The target was a LuxR family transcriptional regulator from Burkholderiaceae, possibly a single domain of it: MEADRPPAIDTSFLCAAFGLTRREAALAALLARGDDLRLAARQLNIEIGTARGYLKQVLAKTDTHRQAELVAFLLRGGLQPVGLRSRGSA

The starting binder was this nanobody, numbered sequentially rather than by an antibody scheme: QVQLQESGGGLVQPGGSLRLSCAASGSIAGVDAVGWYRQAPGKQREPVAISALSGAIYYAEPVKGRFTISRDNAQNKVYLQMNSLKPEDTAVYYCWLYRKPGGIQSWGQGTQVTVSS

The two are predicted to dock like this:
Amino acid sequence: MEADRPPAIDTSFLCAAFGLTRREAALAALLARGDDLRLAARQLNIEIGTARGYLKQVLAKTDTHRQAELVAFLLRGGLQPVGLRSRGSA
Amino acid sequence: QVQLQESGGGLVQPGGSLRLSCAASGSIAGVDAVGWYRQAPGKQREPVAISALSGAIYYAEPVKGRFTISRDNAQNKVYLQMNSLKPEDTAVYYCWLYRKPGGIQSWGQGTQVTVSS
């Protein structure tokens, strides 16, 4: 009954598209679904300091500067709500 | 800013093939990634295949072994060869381009692919 929330973005996609390592992509995917960094670190079974290091690398590789910016960037790339991008784009 | 135009969609029977093309108005050499997304009715847009500047290639699990992405940097085109099509491949397919400086993502207008008996 408890909803399992699968990652919104495939980690293999993140590795290929943005040059992330597998650990970096795993962190990015968790953050994109709404986890804060401490929760993401727990899910990956890593120390918070290690997670901060991964986040720094993810930010550099995506040319984003803060976690909130990263999340918005990733959601633009694949998680747009149905209907927001209407026909008629040039 | 680069404009993207898809072509090659249509109606096809299960088991059939289509080849999608995406023409870019500017250079795709040196952009960080190009590829294809799709959006089925009532679902979110999802990545299908990506060709990165590094040479890395991504395929979504449902299309592995059936779809092949390729690109022609000299002619600024991206292709998606779709074989063994299934009804669940029915979607609007969008060409996509990503440039790292500025986090720029560009999308085409989409081309409809319908797989039906």

All structures and binding changes described here were predicted by computation, and none was measured.

The first variant carried I50->F in the binder's CDR2, where isoleucine rested against target F13 and A17. Predicted binding was reduced, and the starting design was retained. The complex could not be modelled reliably, so crowding by the larger, rigid ring was only a possible explanation.

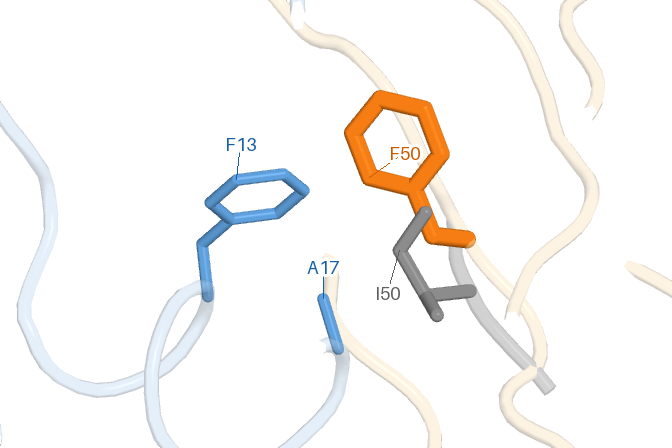
The I50->F swap beside target F13 and A17, with the old side chain in gray, the new one in orange and target residues in blue. In every panel, a dashed line is a polar contact in that particular model; a bond that most other predictions lack is treated as absent in the text.

In CDR3, Y98->W replaced a tyrosine that lay against target F18 and F73. Predicted binding improved, and this variant became the best design so far. Tryptophan kept both aromatic partners and also reached target K61 and T62, suggesting that its broader ring covered this largely nonpolar patch more completely.

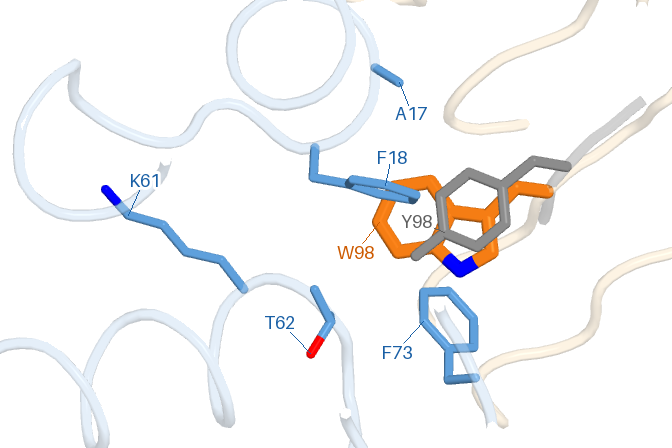
The Y98->W swap with target A17, F18, K61, T62 and F73.

The CDR2 swap Y58->V removed a tyrosine that hydrogen-bonded to target D10 and lay along D10, S12 and F13. The calculation disfavored it, and it was dropped. Valine touched target S12, F13 and A16 but not D10. The nanobody also shifted, its W98 gaining target A17 while its Y37 and Q44 lost target F13 and P7, respectively. A short side chain without a hydroxyl probably could not anchor this polar part of the site.

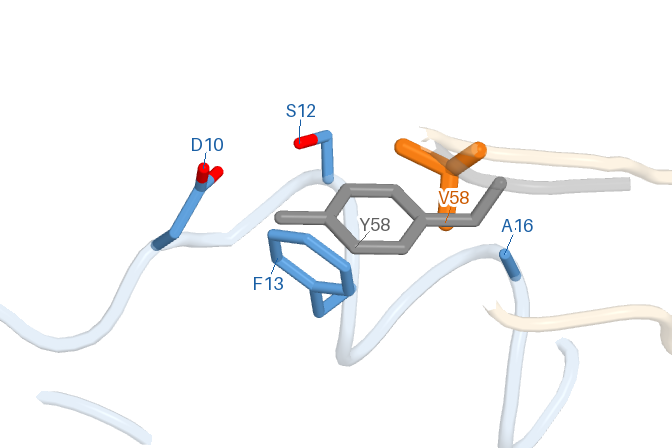
The Y58->V swap with target D10, S12, F13 and A16.

G103->Y altered a CDR3 glycine whose backbone hydrogen-bonded to target D63. Predicted binding was weaker, so glycine stayed. Tyrosine met target T64, E69 and F73, but the backbone bond disappeared, as did the contact between binder Q44 and target P7. Accommodating the ring may have cost the loop more than the added surface returned.

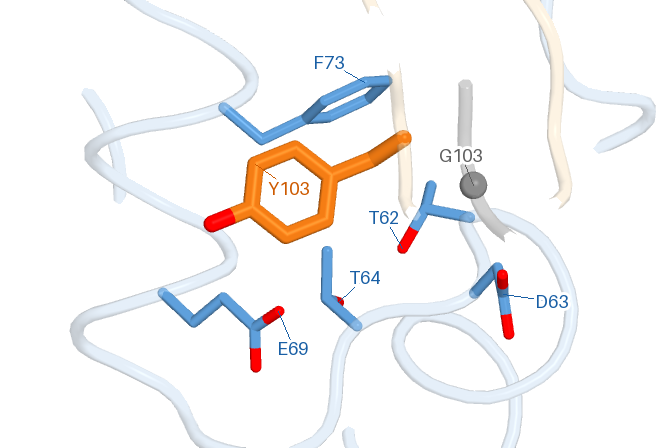
The G103->Y swap with target T62, D63, T64, E69 and F73.

Further along CDR3, Q105->P replaced a glutamine that leaned on target F73 and hydrogen-bonded to its backbone. The swap was predicted to impair binding and was not kept. In a shifted complex, proline only grazed target G78 and L79, while binder Q44 and W107 lost target P7 and G77, respectively. Proline cannot donate a hydrogen bond and also constrains the backbone, either of which could have contributed.

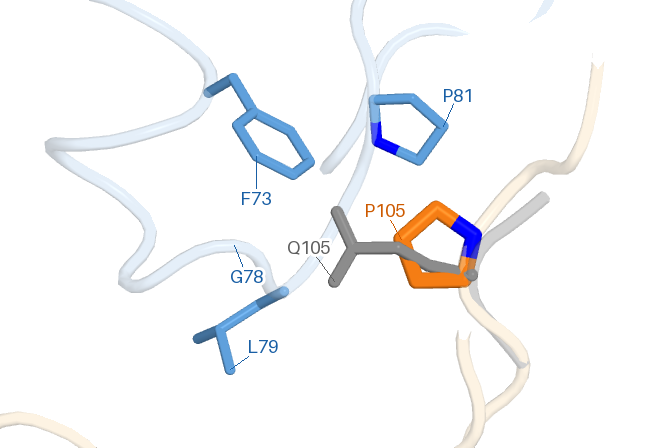
The Q105->P swap with target F73, G78, L79 and P81, the old binder superimposed on the new pose.

G103->S returned to the glycine whose backbone bonded to target D63. This variant was favored by the calculation and became the best design so far, carrying S103 alongside W98. Serine hydrogen-bonded to the backbone of target T62 and touched target F73. Its hydroxyl apparently supplied a polar anchor while demanding little extra room.

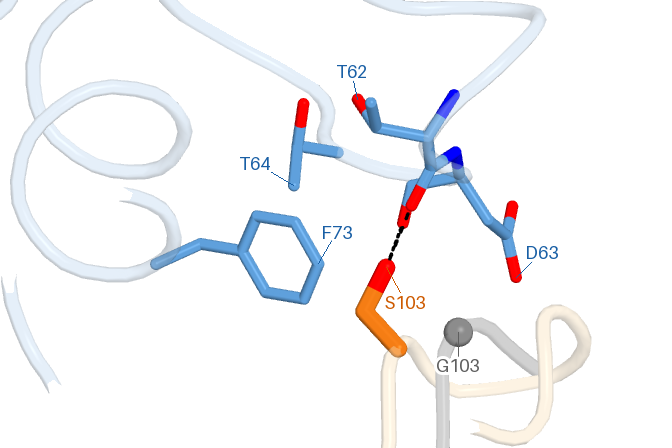
The G103->S swap with target T62, D63, T64 and F73.

The next swap, K100->I, changed a CDR3 lysine that lay against target K61. Predicted binding was greatly reduced, and lysine was retained. No dependable arrangement of the complex emerged, leaving the new contacts unknown. A branched, nonpolar residue may have been a poor substitute for a long, flexible, charged one beside this polar stretch of the target.

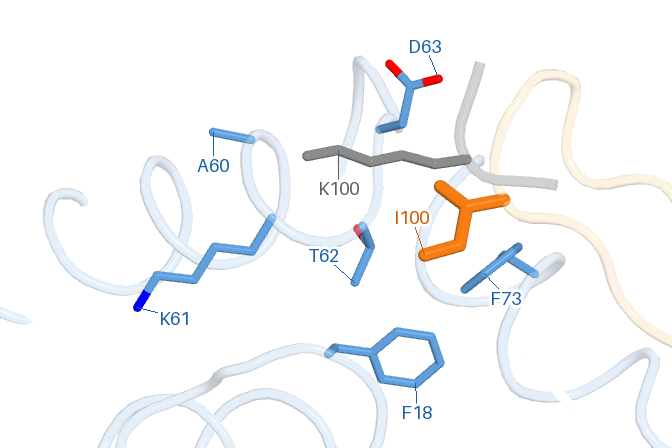
The K100->I swap with target F18, A60, K61, T62, D63 and F73.

G102->L added a side chain to a CDR3 position that bonded to target D63 through its backbone. It was predicted to be damaging and was discarded. The backbone bond survived, but leucine found no additional partner. Binder K100 lost target K61, although binder Q44 gained target Q80. Glycine's flexibility may have helped the loop seat its neighboring residues.

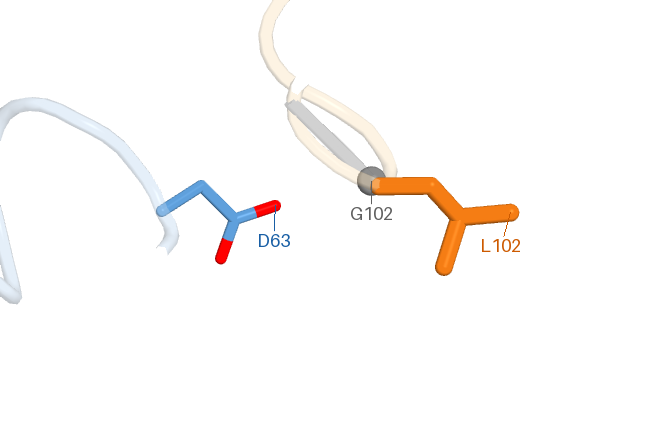
The G102->L swap with target D63.

With S103->K, the binder exchanged the serine that bonded to the backbone of target T62 and touched F73. Predicted binding was much weaker, and serine remained. Lysine contacted target D63 and E69, making a backbone hydrogen bond to the former and a salt bridge to the latter, but it lost serine's partners. The charge pair seemingly could not compensate for the close fit of a small residue.

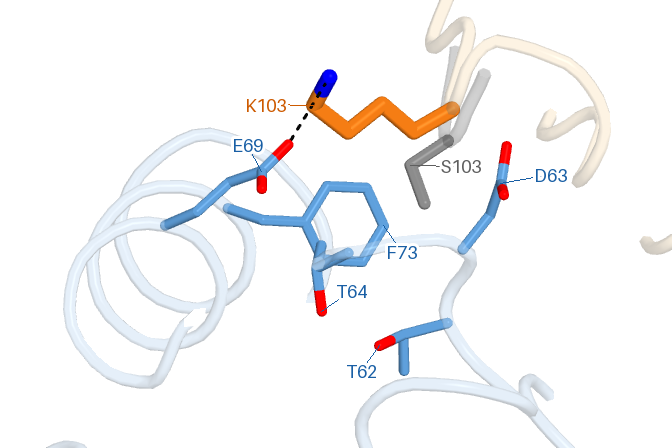
The S103->K swap with target T62, D63, T64, E69 and F73.

S103->I replaced the same serine, beside target T62 and F73, with a branched hydrocarbon. The calculation strongly disfavored this variant, which was set aside. Isoleucine touched target D63 and F73 without a hydrogen bond, and the nanobody moved, separating its Y37, I50 and W98 from target F13, A17 and F73, respectively. Bulk at this position probably disturbed the fit well beyond the loop.

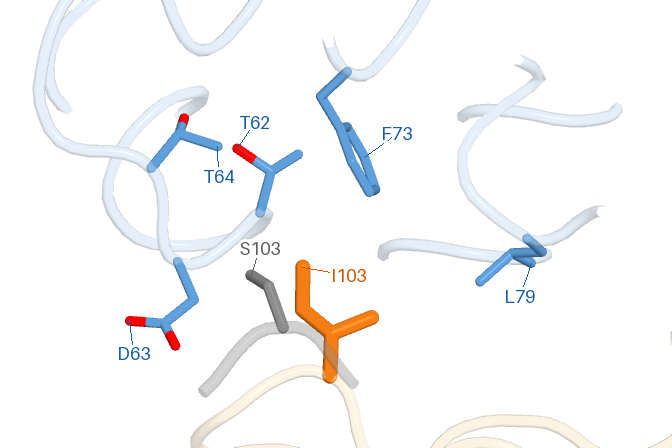
The S103->I swap with target T62, D63, T64, F73 and L79.

Back in CDR2, I50->L exchanged the isoleucine against target F13 and A17 for its isomer. Predicted binding was essentially unchanged, and the best design so far kept isoleucine. Leucine preserved those contacts and added target A16. Considered alongside the phenylalanine variant, this suggested that a medium-sized aliphatic group mattered more than its exact branching.

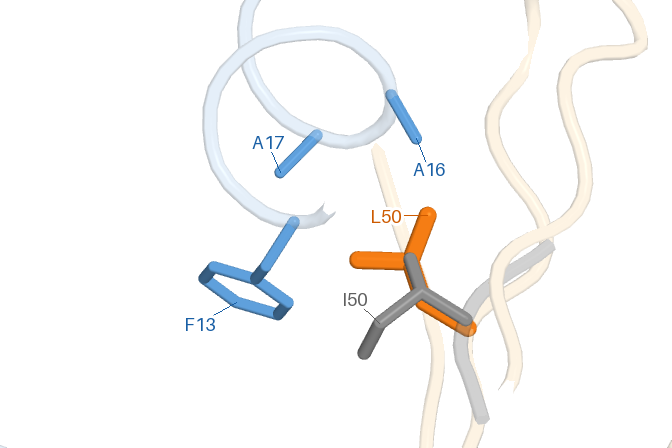
The I50->L swap with target F13, A16 and A17.

A52->L enlarged a CDR2 alanine that only brushed target A16. The swap was predicted to be severely damaging and was not adopted. The calculation could not place the binder with confidence, so no contacts explained the loss, although there may have been too little room for leucine.

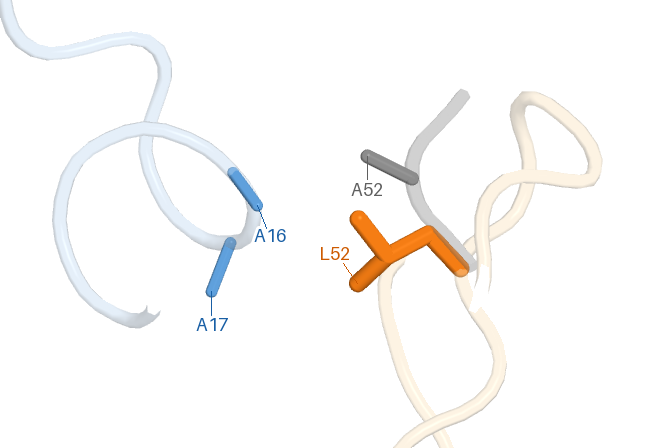
The A52->L swap with target A16 and A17.

In CDR1, A33->M lengthened an alanine in marginal contact with target A17. Predicted binding was sharply reduced, so alanine stayed. Methionine reached target F13 and F18, and the binder shifted. Its A52 met target A17 and its S54 bonded to the backbone of target A16, but its Y37 and P47 left target F13 and its I50 left target A17. The longer side chain appeared to displace an established hydrophobic cluster.

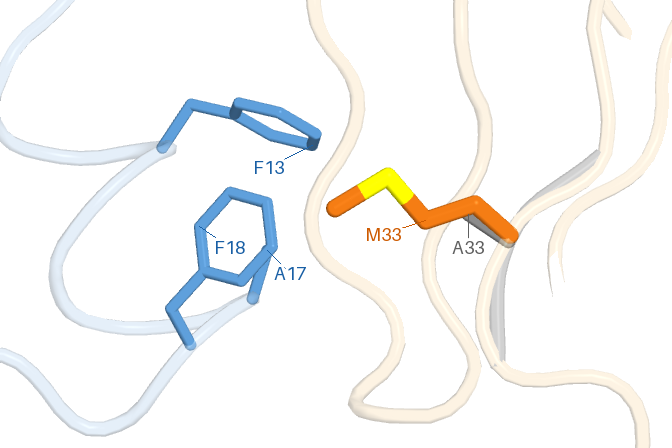
The A33->M swap with target F13, A17 and F18, the old binder superimposed on the new pose.

K100->R substituted another basic residue for the CDR3 lysine against target K61. It was predicted to be tolerated, with no clear gain, and was not carried forward. Arginine hydrogen-bonded to the backbone of target K61 and touched target D63. Unlike isoleucine, it preserved length and positive charge, which plausibly suited the neighborhood of that aspartate.

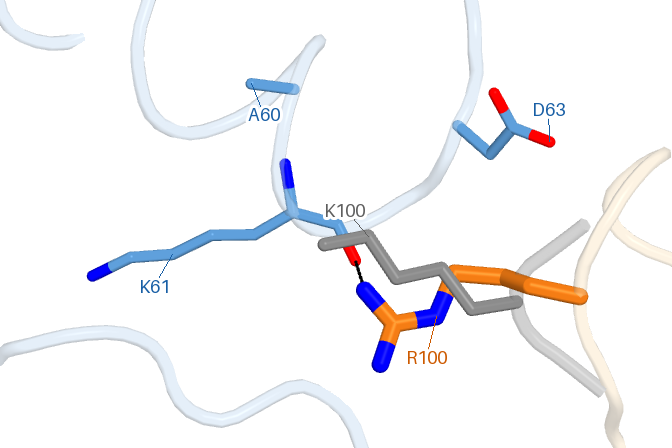
The K100->R swap with target A60, K61 and D63.

At the adjacent position, P101->R replaced a proline that scarcely reached target D63. The swap was predicted to be advantageous and joined W98 and S103 in the best design so far. Arginine likewise only skimmed target D63, so the contacts did not account for the gain. Longer-range attraction to the aspartate or release of proline's backbone constraint remained conjectures.

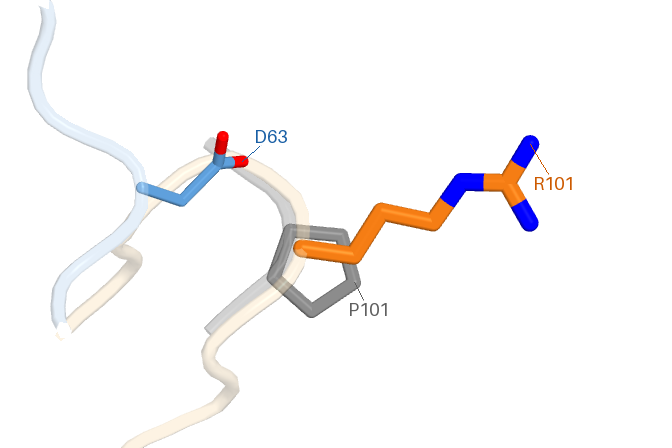
The P101->R swap with target D63.

R99->E reversed the charge of a CDR3 residue that had no persistent contact with the target. Predicted binding remained about the same, and arginine was kept. Glutamate found no lasting partner either, consistent with a side chain that took little part in the interface.

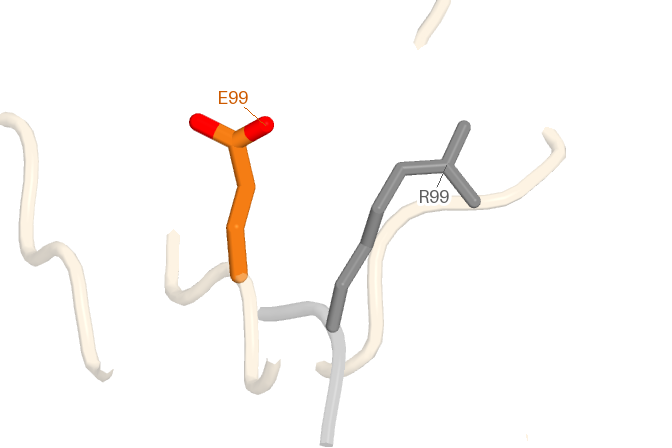
The R99->E swap, with no target residue near enough to be drawn.

The best design overall combined Y98->W, G103->S and P101->R. Its interface was modelled with confidence, and its predicted binding was much stronger than that of the starting nanobody.

Its sequence was: QVQLQESGGGLVQPGGSLRLSCAASGSIAGVDAVGWYRQAPGKQREPVAISALSGAIYYAEPVKGRFTISRDNAQNKVYLQMNSLKPEDTAVYYCWLWRKRGSIQSWGQGTQVTVSS

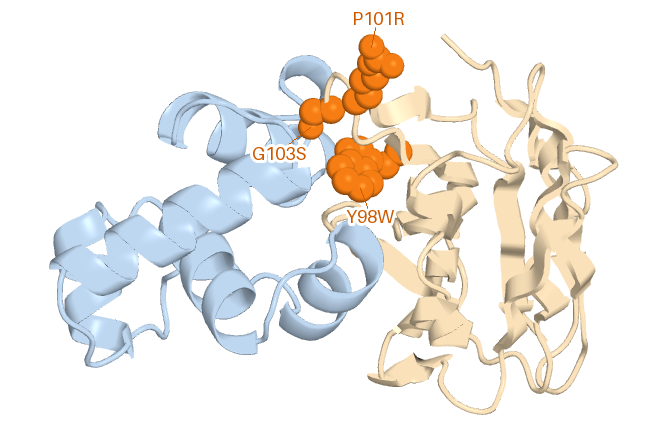
The whole final complex, with the target in pale blue, the binder in pale orange and side chains that differ from the start as orange spheres.

Taken together, the predictions favored a binder that covered the target's F13, F18 and F73 and secured the surrounding surface with hydrogen bonds. Binder Y37, P47, I50 and Y58 gathered around target F13, with isoleucine or leucine suiting position 50 and tyrosine at 58 also bonding to target D10. Tryptophan was preferred at binder position 98, where it spanned target F18 and F73. Binder A56, W96 and W107 met target A16, F18 and G77, respectively, although, like Y37 and P47, they were never varied. Facing target K61 to D63, the calculation favored a CDR3 with a long basic residue at 100, arginine over proline at 101, glycine at 102 and serine at 103, followed by glutamine at 105 to engage the backbone of target F73.

The predictions argued against bulky residues at binder positions 33, 52, 102 and 103, phenylalanine at 50, isoleucine at 100, and swaps that removed the hydrogen-bonding side chains at 58 and 105. New contacts, even a salt bridge, did not improve predicted binding when they came with a side chain that appeared too large for the existing fit.